The target was a zinc-finger domain-containing protein from a Hyphomicrobiales bacterium.

Target sequence: MAHDAIPHFHNEVGARSIAIPAKKLMCIGAKPPLDHPHVFLDMGGDDEIVCPYCSTLYRFHSDLHGQESDPPGCAWAPDPEDAMA

Starting minibinder: MPSLEELYREEQRPMTKEESEEVERRFRRYFEEIIGRRLSDEEFMELHREFHRLVREYGEEAFELFREILRRR

All structures and binding effects here, however plausible, were computed rather than measured.

The first design combined K17L and S20T and was disfavored by the calculation. In the binder's second helix, Lys17 had rested against target Phe40 and Ser20 against target Met26. The variant could not be placed reliably on the target, so its contacts were unknown and the starting sequence remained the parent.

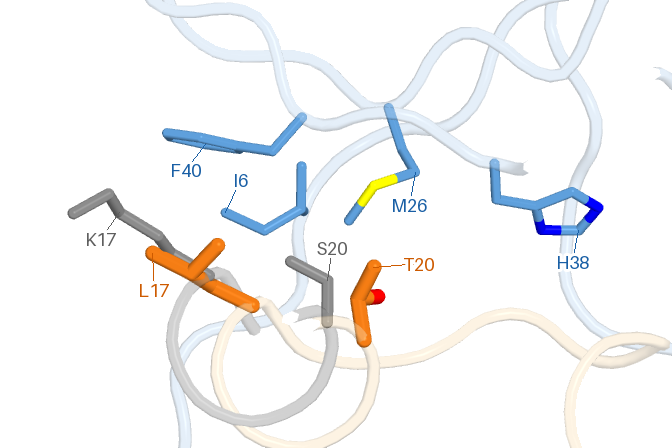
K17L and S20T near target Met26 and Phe40, with old side chains in gray, new ones in orange and target residues in blue. Only one of the repeated predictions is pictured each time, with dashes for its possible hydrogen bonds; the discussion ignores those that don't recur across predictions.

E11Q with P14V was predicted to impair binding greatly. Glu11, in the binder's first helix, had packed against target His38 and formed hydrogen bonds with it, while Pro14, in the following loop, had leaned on target Trp76 and Pro78. With no dependable model of the complex, neither substitution could be singled out.

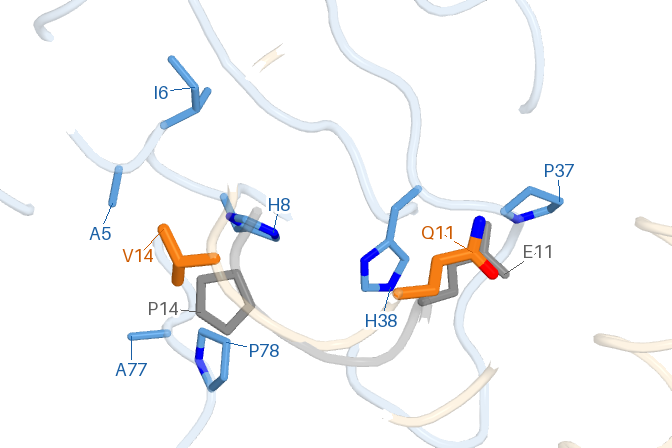
P14V and E11Q with target His8, His38 and Pro78.

The calculation also strongly disfavored Q12N with E19K. Binder Gln12 had lain against target Pro32 and hydrogen-bonded to Asp35, whereas binder Glu19 had no lasting contact. Asparagine is one methylene shorter and may have fallen short of Asp35, though the new placement was too uncertain to tell.

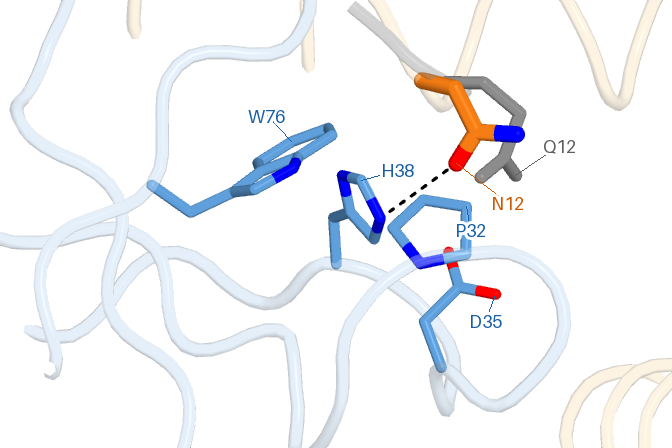
Q12N with target Pro32 and Asp35.

S20T on its own was predicted to weaken binding sharply, and again gave no trustworthy complex. Threonine keeps serine's hydroxyl but adds a methyl branch next to the backbone. That branch plausibly fitted poorly beside target Met26, and it could have accounted for the first design's result too.

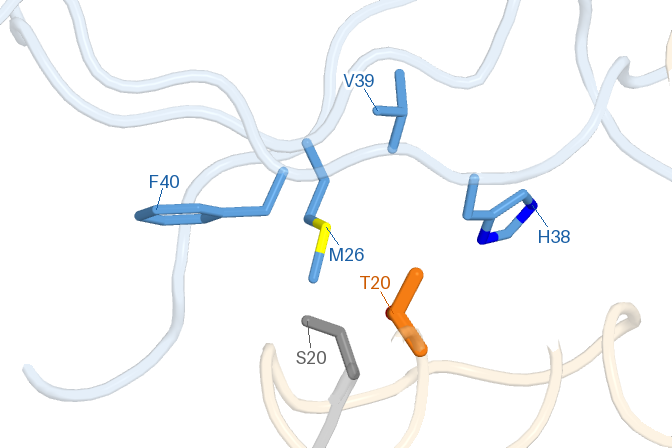
S20T with target Met26, His38 and Phe40.

A design carrying M15Q, S20N, R49M and V55I was strongly favored and became the parent sequence. Binder Asn20 kept the contact with target Met26 and added a hydrogen bond to the backbone of His38, a job that suits a short amide. In the third helix, Met49 gave up arginine's hydrogen bond to the target Pro52 backbone, but its flexible, nonpolar chain lay against the rings of both His36 and Tyr53.

In the binder's loop, Gln15 preserved the backbone pairing with target Ile6. The backbone hydrogen bond to target His8 passed from position 15 to Pro14, which left target Trp76 and Pro78. Binder Ile55, like valine, only grazed target Pro33. The gain belonged to the four substitutions as a set.

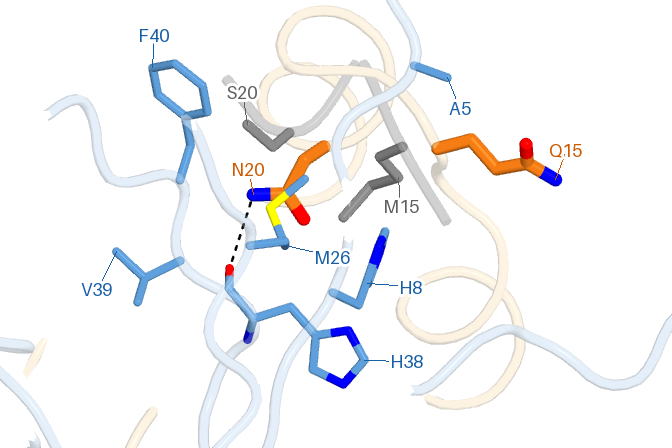
M15Q and S20N with target His8, Met26 and His38.

Pairing E11N with T16R brought a large predicted loss of binding. Binder Glu11 had gripped target His38, and Thr16 in the loop had sat against target Asp4. Arginine might seem a natural partner for that aspartate, but no reliable arrangement emerged. The shorter side chain at 11 or the bulkier one at 16 could have been responsible.

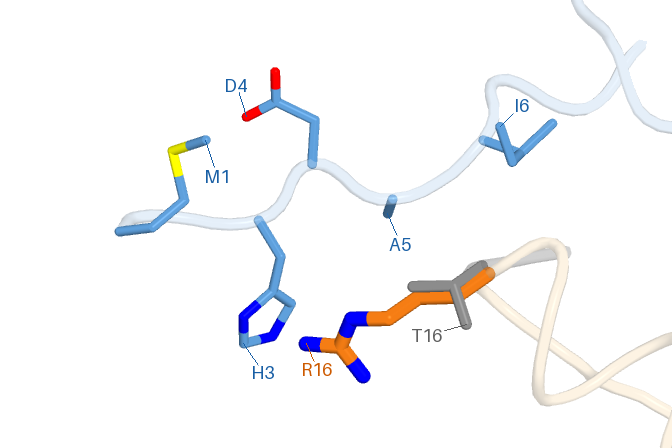
T16R with target His3, Asp4 and Ile6.

Y8G with Q12R was heavily disfavored. Binder Arg12 formed a salt bridge with target Asp35 and packed against Pro32 and His38, but Gly8 lost tyrosine's packing and hydrogen bond with Asp35, and the binder shifted. The salt bridge apparently did not make up for the other changes, and glycine may also have loosened the helix.

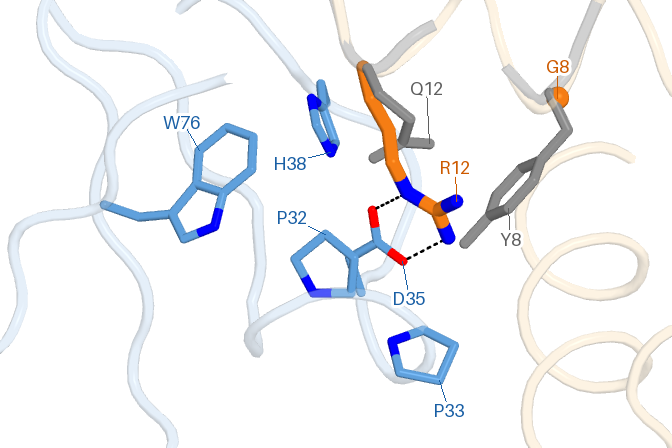
Q12R and Y8G with target Pro32, Asp35 and His38.

Q12N was then combined with I55R, which was predicted to impair binding. Binder Asn12 still touched target Pro32 but no longer hydrogen-bonded to Asp35, while Arg55 remained only in marginal contact with target Pro33. This fitted the idea that asparagine was too short here, although Arg55 could have contributed.

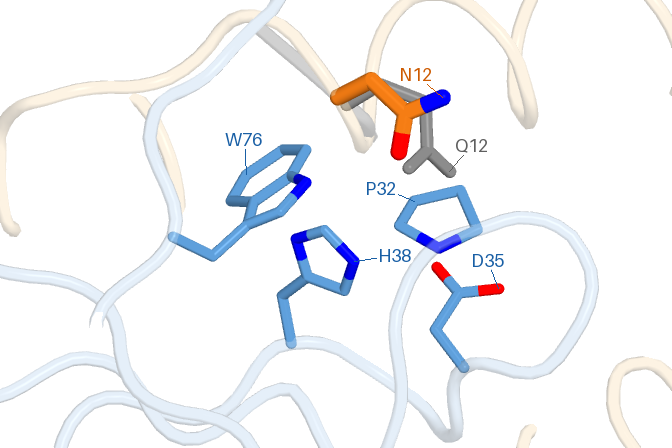
Q12N with target Pro32 and Asp35.

The calculation disfavored the set Q12R, R13K, K17R and N20A. This time binder Arg12 packed on target Pro32 without bonding to Asp35, and Ala20 kept Met26 but could not hydrogen-bond to the His38 backbone. Binder Arg17 reached target Ile6 as well as Phe40, and Lys13 stayed at the fringe of Pro78. Binder Pro14 traded its bond to target His8 for packing on Pro78, and Thr16 left Asp4. The lost hydrogen bonds probably outweighed the added packing.

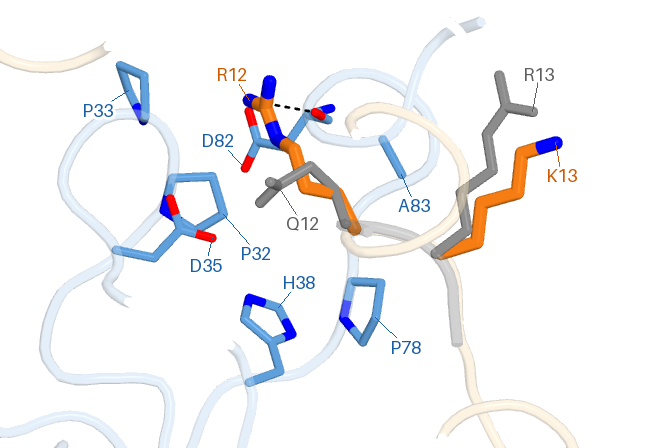
Q12R and R13K with target Pro32, Asp35 and Pro78.

N20S with H48V was predicted to impair binding severely. Returning to serine removed the amide at the position that had bonded to the target His38 backbone, and valine removed the third-helix ring that had rested on target Pro37. Either could have mattered, as the binder's position was left unresolved.

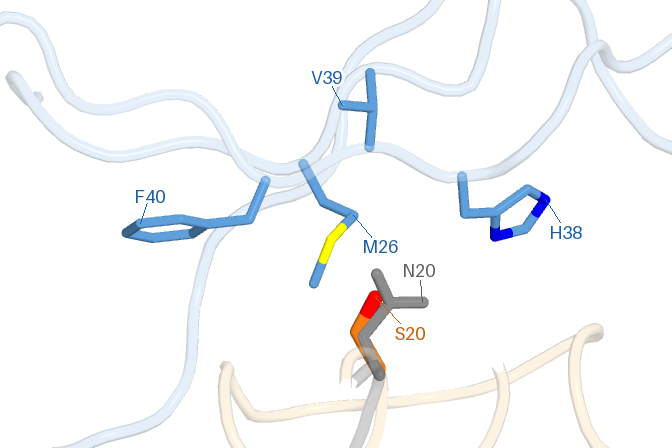
N20S, overlaid on the parent's pose, with target Met26 and His38.

E11V, Q12E, N20A and I55L together were strongly disfavored and yielded no credible complex. The binder lost polar side chains at both positions that had bonded to target His38, and Glu12 put a negative charge where glutamine had met target Asp35. These seemed likelier causes than the conservative change at peripheral position 55.

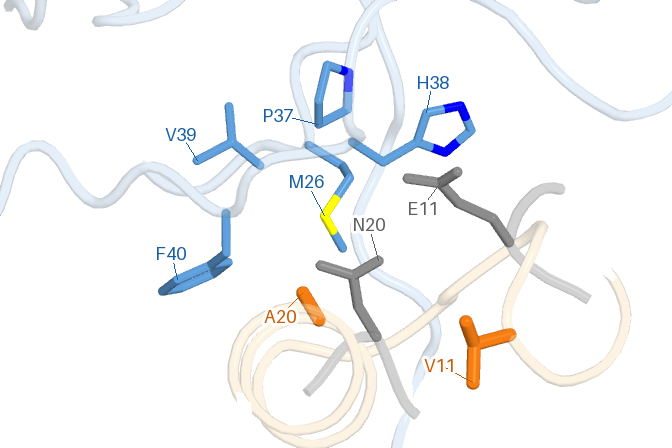
N20A and E11V with target Met26, Pro37 and His38.

The combination of E5R and E10M was predicted to improve binding and was carried forward. Neither first-helix position touched the target steadily before or after, so contacts did not explain the gain. Removing two acids and adding an arginine may have suited the target's net negative charge, or may have helped the helix itself.

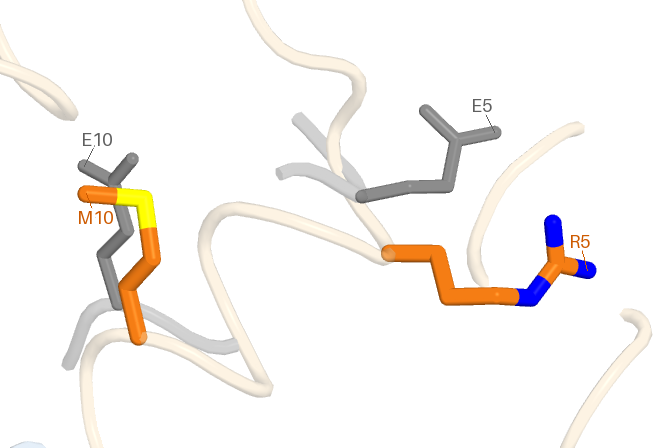
E10M and E5R, with no target residue near enough to show.

V23A was strongly disfavored by the calculation. Neither valine nor alanine at this second-helix position made a persistent target contact. Elsewhere, binder Met49 picked up target His36 and Arg13 lost target Ala83, changes that hardly explained so large an effect. Valine may have supported the binder's own fold.

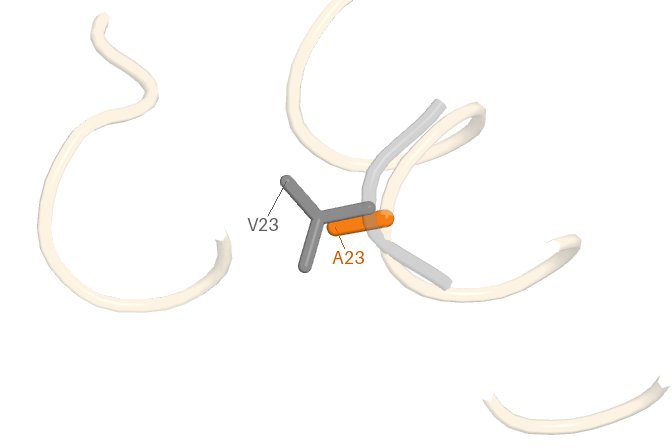
V23A, with no target residue in close range.

P14A was favored and gave the next parent sequence. Binder Ala14 retained the backbone hydrogen bond to target His8, Met49 gained packing on target His36, and Glu11 came close to the like-charged target Asp35. That mixed picture offered no clear cause, though releasing proline's ring constraint may have let the loop settle better.

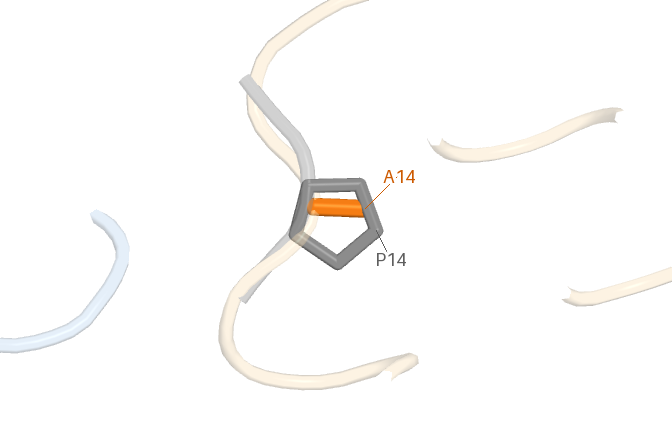
P14A, with no target residue close enough to draw.

At the same position, A14R was predicted to impair binding greatly. The bond to target His8 disappeared and the binder moved. Although Glu11 drew away from target Asp35, binder Gln12 lost its hydrogen bond to Asp35 and Asn20 its bond to the His38 backbone. Arginine's length or charge was presumably hard to accommodate in the original orientation.

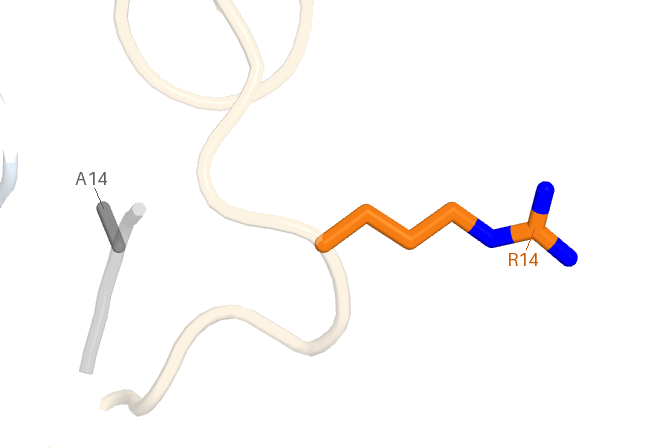
A14R, with the parent overlaid on the new pose and no target residue nearby.

E11Q alone left predicted binding essentially unchanged and was not kept. Binder Gln11 reproduced the packing and hydrogen bonds with target His38 and removed the like-charge pairing with Asp35, but Gln12 lost its bond to Asp35. The effects may have cancelled. This also cast suspicion on P14V in the earlier pair, although the parent sequence had since changed.

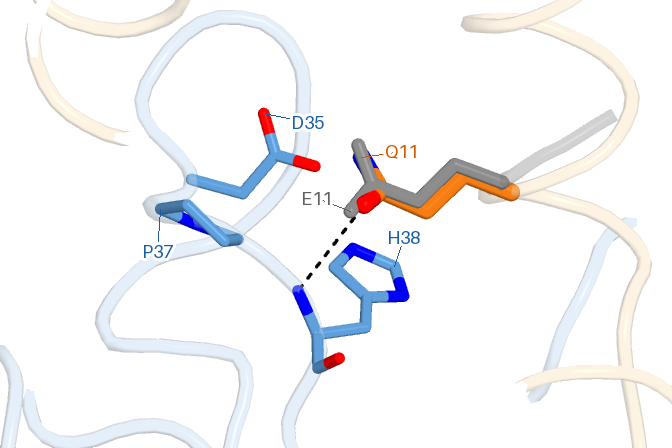
E11Q with target Asp35, Pro37 and His38.

The calculation strongly disfavored Y8P with E11Y. Binder Pro8, a poor fit for a helix, lost target Asp35, and Tyr11 packed against Pro37 and His38 without the former hydrogen bonds. Binder Gln12 and His52 also lost contacts with Asp35, and Met49 with His36. New backbone pairing between Gln12 and target Asp79, and packing of Gln15 on target Pro80, apparently did not compensate.

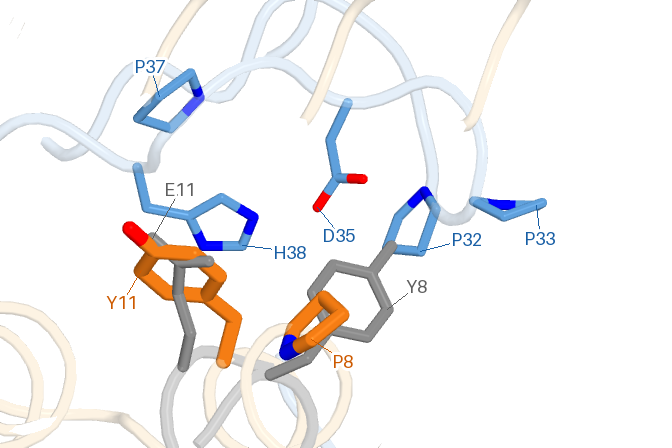
E11Y and Y8P with target Asp35, Pro37 and His38.

A14Q was neither favored nor disfavored, so alanine stayed. Binder Gln14 kept the backbone hydrogen bond to target His8. Its tolerance suggested that the position did not simply require a small residue, and that arginine's problem lay in its charge or extra reach.

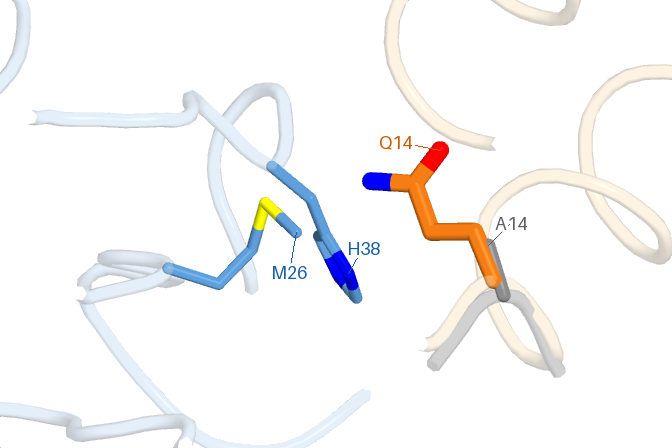
A14Q with target Met26 and His38.

E24I made no appreciable difference to predicted binding and was not adopted. Glu24, in the binder's second helix, had only brushed target His38, and isoleucine made no stable contact, so there seemed little to lose.

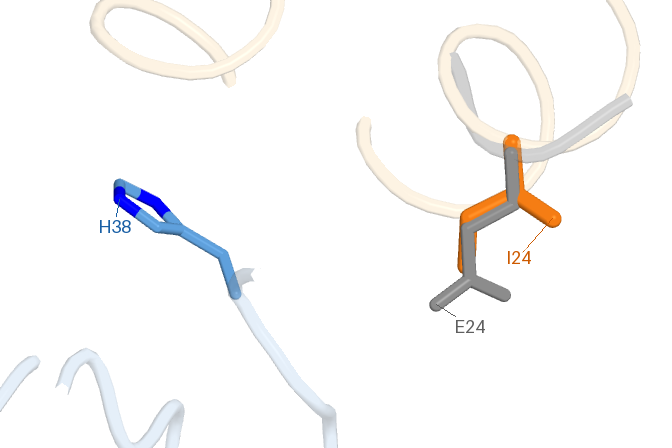
E24I with target His38.

The best design carried E5R, E10M, P14A, M15Q, S20N, R49M and V55I. It was strongly favored over the start, and its interface was modelled with confidence.

Final sequence: MPSLRELYRMEQRAQTKEENEEVERRFRRYFEEIIGRRLSDEEFMELHMEFHRLIREYGEEAFELFREILRRR

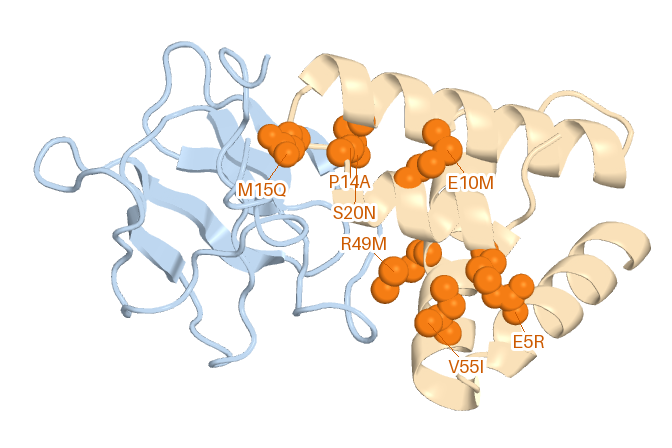
The final complex, with the target pale blue, the binder pale orange and the substituted side chains as orange spheres.

The predictions favored a binder that surrounded the target's Pro32 to His38 loop with hydrogen-bonding groups: Tyr8 and Gln12 for Asp35, glutamate or glutamine at 11 for His38, and Asn20 for the His38 backbone and neighboring Met26. Binder positions 14 and 15 engaged target His8 and Ile6 through their backbones, with alanine or glutamine suiting 14, while Thr16 and Lys17 covered Asp4 and Phe40. The third helix supplied methionines at 45 and 49 against target Tyr53, histidines at 48 and 52 against Pro37, and Arg56 against Leu34, though none of these was tested singly.

The clearest things to avoid, by the calculation, were threonine at 20, arginine at 14 and alanine at 23. Designs that shortened Gln12, put glycine or proline at 8, or gave up the hydrogen bonds to target His38 were also disfavored, always in combination with other substitutions.